# A minibinder against a SiaC family protein

An arginine lay on one of the target's helices, where the starting binder met it in two ways: with nonpolar side chains resting against it and an acid pairing with its charge. The target was a SiaC family regulatory phosphoprotein domain-containing protein from Bacteroidota, possibly just one domain of it.

Target sequence: MELISLESTKKTPNVLLDPSGKIRIGGRSIPEDASKFYDNILNWVLDYCHTPSDSTIVDIELEYFNSGSAKFVMQILRELSELLTEGKDLKVNWYYEEGDDDILERGEYYSSILDLEINFIETD

Starting minibinder, 72 residues: MSLDELFAEARRIAEELGGPEQRKILIDFFEALFFSDEDPDDEEVMLKALEVLAESIKAGESFADRWRRVRQ

The two are predicted to dock like this:
């Protein structure tokens, strides 16, 4: 599989998709067409889950994201959660700034909807 | 409609109408919405979804069942 690294833009986050088991999405995500941006990322994740590494670490470092992005991030995490049912290790880290109750709350809903343990990490 | 506004309005509806089940109602609402084909950046669709949320609670029906019929 190919390693994918996308630099952030004004409207899209930085993204790392590393077949060694490192996935990162960070920054601001407000694409005008969320499916156009996220479809390739979701397809990469689907393909990764066919022959995954034994351990996968996911870092969600979104400072802000729109509703379309929220939908795709939820779908990405659902696909990765299947790794746990296959006996692989998965660690999801959800970063939020001190006082940003909205970002924290969204991660808590994702954890509840997916029945997925998420490690919430407060930053300054 | 921003994601913040969608969350705030859905919470207000669930708090006013949902009673002790309000958190489960919200979880079910967002699950149904985010795993559908709908575009959550489409304000008209999201406003309709909030309206259907309120109607489903009043009717004692799940949001997902009512939404499916409305969006046929």
């Amino acid at each position: 599989m190919e390693l994918i690294s996308l630099e952030s833009t004004k409207k899209t986050p930085n993204v790392l998709l590393d077949p060694s088991g490192k996935i990162r999405i960070g920054g601001r995500s407000i694409p005008e067409d969320a499916s156009k941006f996220y479809d390739n990322i979701l397809n990469w994740v689907l393909d990764y889950c066919h022959t995954p590494s034994d351990s996968t670490i996911v870092d969600i470092e979104l400072e802000y994201f729109n509703s379309g992005s929220a939908k795709f991030v939820m779908q990405i995490l659902r696909e990765l959660s299947e790794l746990l049912t296959e006996g692989k290790d998965l660690k999801v880290n959800w970063y939020y700034e001190e006082g940003d109750d909205d970002i924290l709350e969204r991660g808590e809903y994702y954890s509840s909807i997916l029945d997925l343990e998420i490690n919430f990490i407060e930053t300054d | 409609m921003s994601l913040d506004e969608l969350f705030a309005e859905a919470r207000r509806i669930a708090e006013e109408l949902g009673g002790p089940e309000q958190r489960k109602i919200l979880i079910d609402f967002f699950e149904a919405l985010f795993f559908s084909d709908e575009d959550p950046d489409d304000e008209e669709v999201m406003l309709k979804a909030l309206e259907v949320l309120a109607e489903s609670i009043k009717a004692g029906e799940s949001f997902a069942d009512r939404w499916r019929r409305v969006r046929q």

All structures and effects on binding here came from a prediction model, so they are presumably sensible estimates, but none was measured.

That arginine was target R106, and it faced the binder's first helix. The second helix ran past target Y109, I113 and M74, and the loop after it reached target S67, G68 and K71. Each trial altered the current lead, the best design up to that point, and was compared with it.

## 1. L3F and F30W

Binder L3, in the first helix, rested against target F65, S67, A70 and R106, while F30, in the second, grazed target I113. With both changes, computed binding went up sharply, and the variant became the current lead.

F3 kept the leucine's partners and added target N66, whereas W30 only brushed target Y109 and I113. The phenyl ring may have filled its site more fully, but neither change was tested alone.

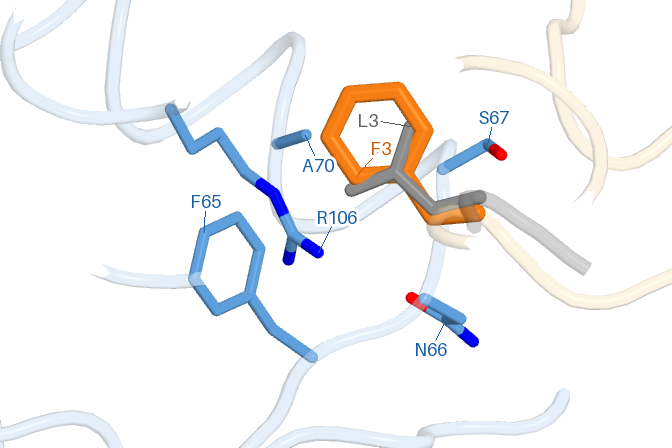
L3F beside target F65, N66, S67, A70 and R106, with the old side chain gray, the new one orange and target residues blue. Dashes in these pictures mark polar contacts in a single prediction; a bond that most other predictions lack is treated as absent in the text.

## 2. F35E

In the second helix, binder F35 lay against target M74, Q75 and R78. Glutamate sent computed binding far down.

The variant could not be placed reliably. Although an acid could in principle pair with R78, losing the ring's nonpolar surface probably mattered more.

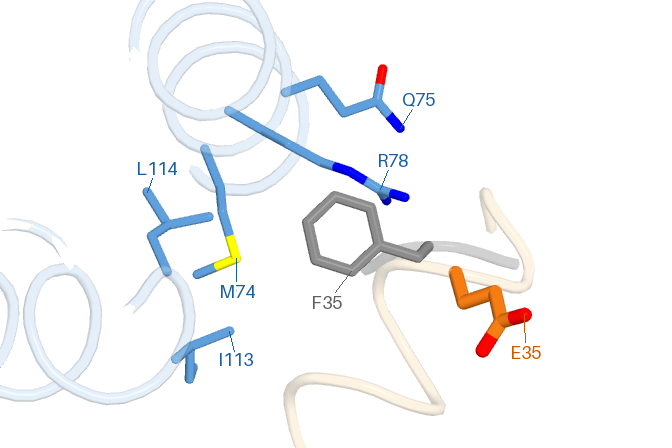
F35E laid onto the earlier design's pose, with target M74, Q75, R78, I113 and L114.

## 3. P40L

The binder's loop residue P40 sat against target S67, G68 and K71. Computed binding went down with leucine.

L40 retained S67 and K71 but lost G68, while binder F34 gained contact with target Y110. Proline restricts the backbone, and its compact ring may have held the loop in a closer fit.

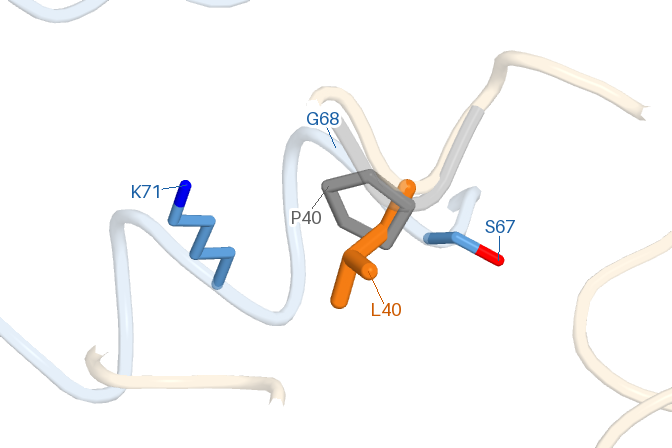
P40L with target S67, G68 and K71.

## 4. F3W and F7W

In the first helix, binder F3 touched target F65, N66, S67, A70 and R106, and F7 leaned on target R106 and Y109. Enlarging both rings brought a steep fall in computed binding.

Both tryptophans kept the same partners, and the binder loop's hydrogen bonds to target S67 were rearranged. These contacts did not explain the loss.

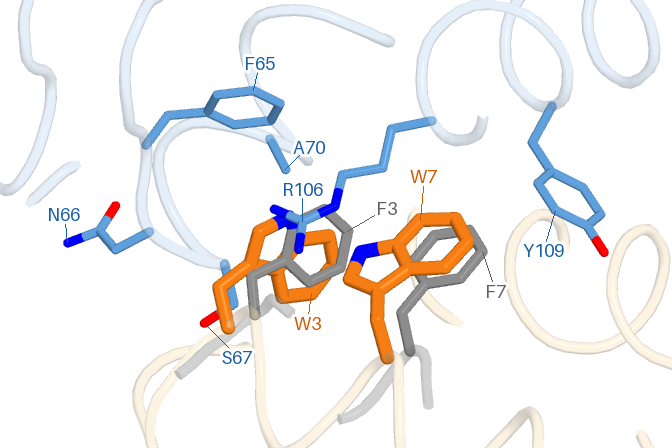
F3W and F7W with target F65, N66, S67, A70, R106 and Y109.

## 5. D4E and E31R

Binder D4, in the first helix, formed a salt bridge with target R106 near the like-charged target D102. E31, in the second, lay against target I113. Computed binding went down a long way.

No dependable pose emerged. The longer acid may have fitted poorly, or R31 may have been unfavorable, but the two effects could not be separated.

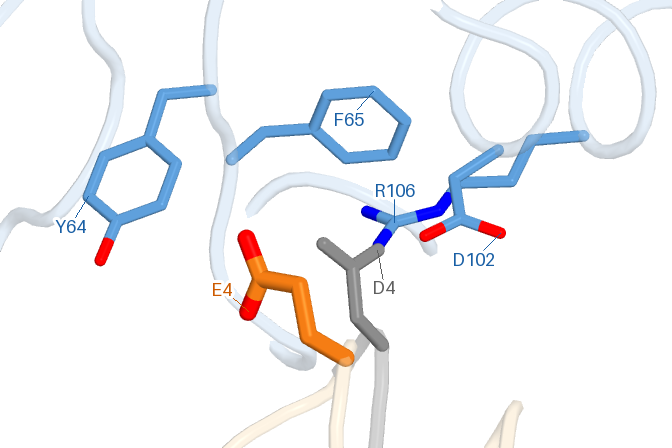
D4E with target Y64, F65, D102 and R106.

## 6. P40N

Asparagine replaced the binder's loop proline, which touched target S67, G68 and K71. The result was a large drop in computed binding.

The binding arrangement was uncertain. A polar, more flexible residue plausibly gave up both proline's nonpolar contact and its hold on the loop.

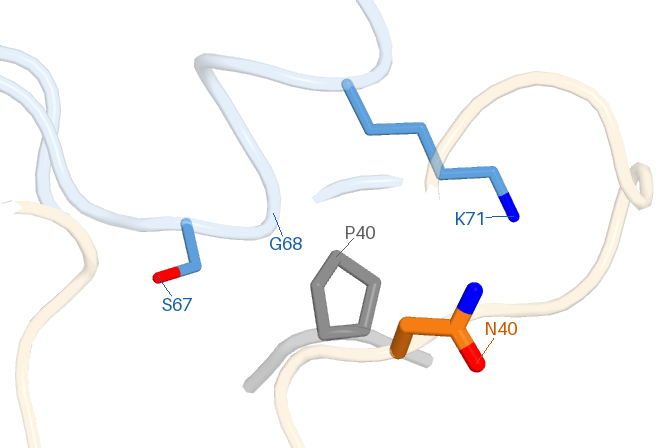
P40N laid onto the earlier design's pose, with target S67, G68 and K71.

## 7. D4Y

Tyrosine took the place of binder D4, the acid paired with target R106 and close to target D102. Computed binding fell steeply.

The new contacts could not be assigned with confidence. Losing the salt bridge likely outweighed any relief of repulsion from D102, and the ring may also have been too bulky.

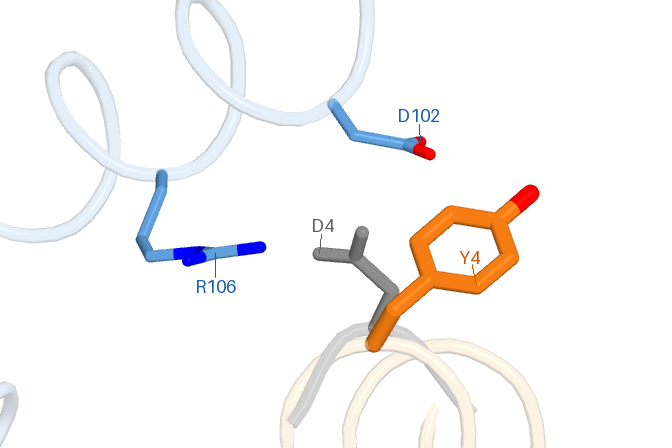
D4Y laid onto the earlier design's pose, with target D102 and R106.

## 8. P40D

This change put an acid where binder P40 met target S67, G68 and K71. It drove computed binding far down.

No trustworthy pose showed whether aspartate paired with K71. Nearby positive charge apparently could not make up for proline's shape and nonpolar surface.

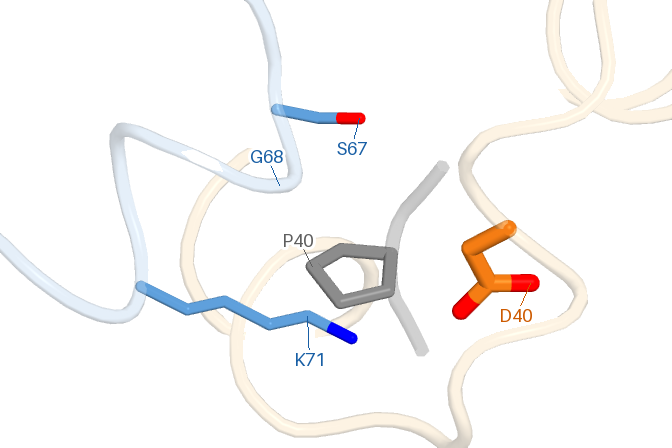
P40D with target S67, G68 and K71.

## 9. P40Q

Glutamine, a longer amide than asparagine, replaced binder P40 beside target S67, G68 and K71. Computed binding went down heavily.

The binder's placement was unresolved. All three polar replacements cost more than leucine, suggesting that the position favored nonpolar contact, and proline's ring most of all.

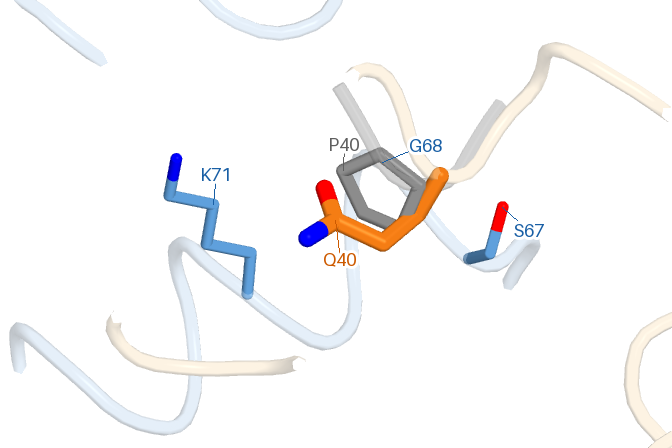
P40Q with target S67, G68 and K71.

## 10. R11E

Binder R11, in the first helix, made a salt bridge with target E105. When its charge was reversed, computed binding dropped sharply.

E11 had no such bridge and only skimmed target Y109. The change probably turned attraction to E105 into repulsion.

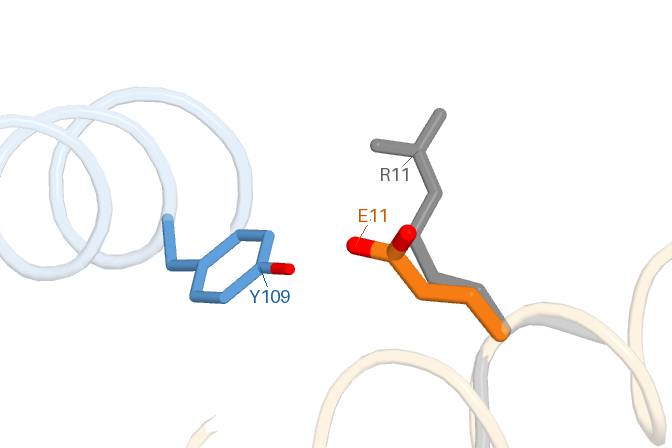
R11E with target Y109, the old binder laid onto the new pose.

## 11. F7R

Arginine replaced binder F7, whose ring rested on target R106 and Y109. Computed binding went far down.

The prediction did not settle on a pose. The change presumably removed aromatic packing while bringing a positive charge next to R106.

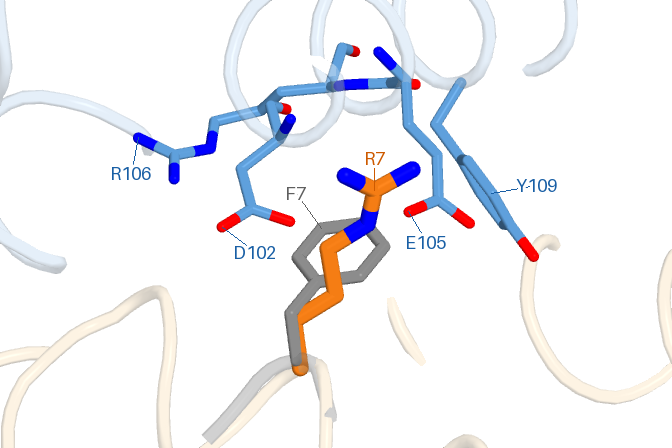
F7R laid onto the earlier design's pose, with target D102, E105, R106 and Y109.

## 12. F34A and E38V

Binder F34, in the second helix, nestled against target A70, K71 and M74, and its backbone hydrogen-bonded to target Q75. The backbone of loop residue E38 bonded to K71. Together, the changes lowered computed binding greatly.

The complex could not be modelled reliably. Alanine may have left a gap where the ring had been, though the branched valine could also have disturbed the loop.

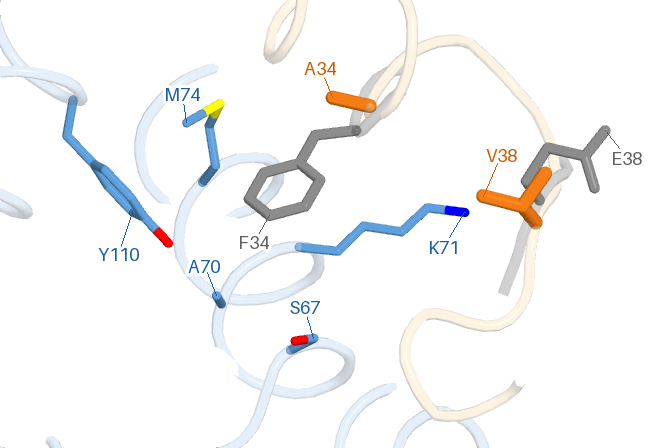
F34A and E38V laid onto the earlier design's pose, with target S67, A70, K71, M74 and Y110.

## 13. F35W

A larger aromatic replaced binder F35 against target M74, Q75 and R78. A steep decline in computed binding followed.

The pose was too uncertain to interpret. Since glutamate also fared poorly, this site seemed to need the size of a phenyl ring as well as its nonpolar character.

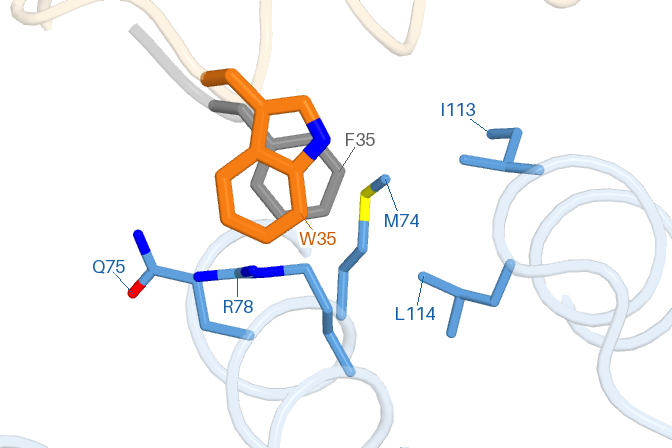
F35W with target M74, Q75, R78, I113 and L114.

## 14. F34T

Binder F34, which lay on target A70, K71 and M74, became threonine. Computed binding went down by a wide margin.

No clear binding geometry resulted. This single change showed that F34 mattered in its own right, probably because a small, polar side chain less suited to helices could not cover the same surface.

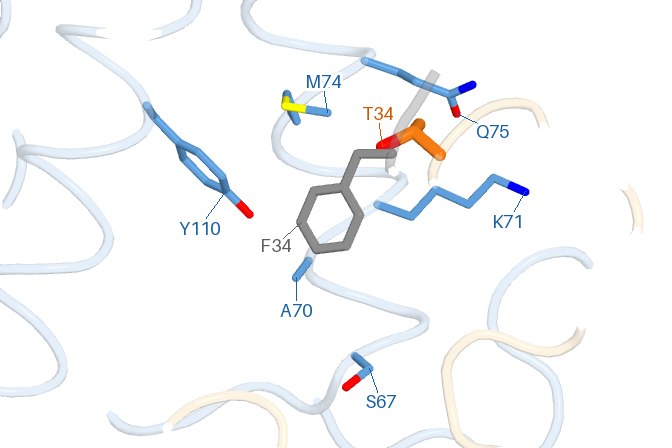
F34T with target S67, A70, K71, M74, Q75 and Y110.

## 15. R11H and S36Q

Binder R11 paired with target E105, and the backbone of loop residue S36 hydrogen-bonded to target K71. With both replaced, computed binding fell a long way.

The new interface was undetermined. Histidine, shorter and mostly neutral, would be a poor partner for E105. That reading agreed with R11E, although S36Q may have contributed.

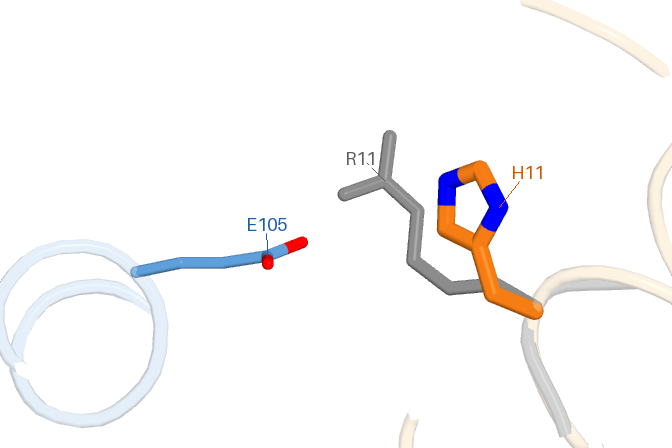
R11H laid onto the earlier design's pose, with target E105.

## 16. F7W

Binder F7, against target R106 and Y109, became tryptophan, this time with F3 left in place. Computed binding went up, making this variant the current lead.

W7 kept both partners and also lay against target E105, forming a hydrogen bond to it. Binder D41 gained packing and a hydrogen bond with target N66, and binder D4 no longer sat close to target D102. The indole likely helped by offering a broader face and an NH donor. In hindsight, the loss in trial 4 pointed to F3W, either alone or through crowding with W7.

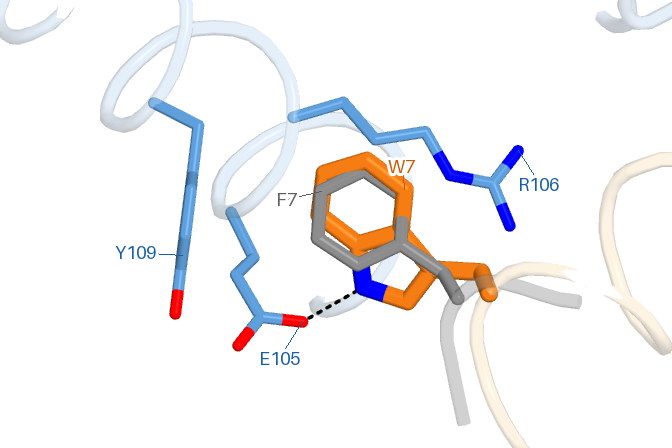
F7W with target E105, R106 and Y109.

## 17. L6F

Binder L6, in the first helix, made only glancing contact with target S67. Phenylalanine raised computed binding, and the change was kept.

F6 was just as marginal against S67, and binder W30 lost its contact with target Y109. The contacts left the gain unexplained.

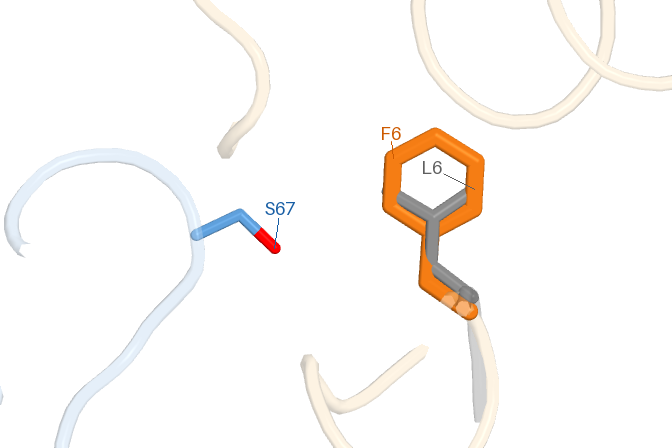
L6F with target S67.

## What this target wants from a binder

The best design came from trial 17 and carried L3F, L6F, F7W and F30W. Its computed binding was far above that of the start.

Final sequence: MSFDEFWAEARRIAEELGGPEQRKILIDFWEALFFSDEDPDDEEVMLKALEVLAESIKAGESFADRWRRVRQ

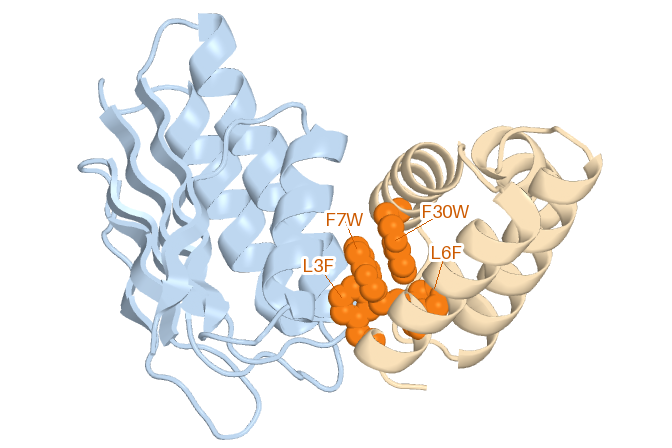
The whole final complex, with the target pale blue, the binder pale orange and side chains that differ from the start as orange spheres.

On the binder's first helix, the predictions favored aromatic rings beside complementary charges. Phenylalanine at 3 suited the site around target F65, A70 and R106, and tryptophan at 7 suited target E105, R106 and Y109. Binder D4 and R11 supplied salt bridges to target R106 and E105, respectively. Phenylalanine was also preferred at the peripheral position 6, while the separate value of W30 remained unknown.

On the second helix, they favored phenylalanines at 34 and 35, both against target M74. Binder R23, L26, I27 and E31 covered target Y109, S112 and I113, though none was varied alone. In the loop, proline was preferred at 40, amid hydrogen bonds from binder S36, E38 and D41.

The predictions argued against polar residues at 40, a small side chain at 34, glutamate at 35, arginine at 7, and giving up either salt bridge. Extra bulk depended on its setting: tryptophan raised computed binding at 7, but lowered it at 35 and when placed at 3 alongside W7.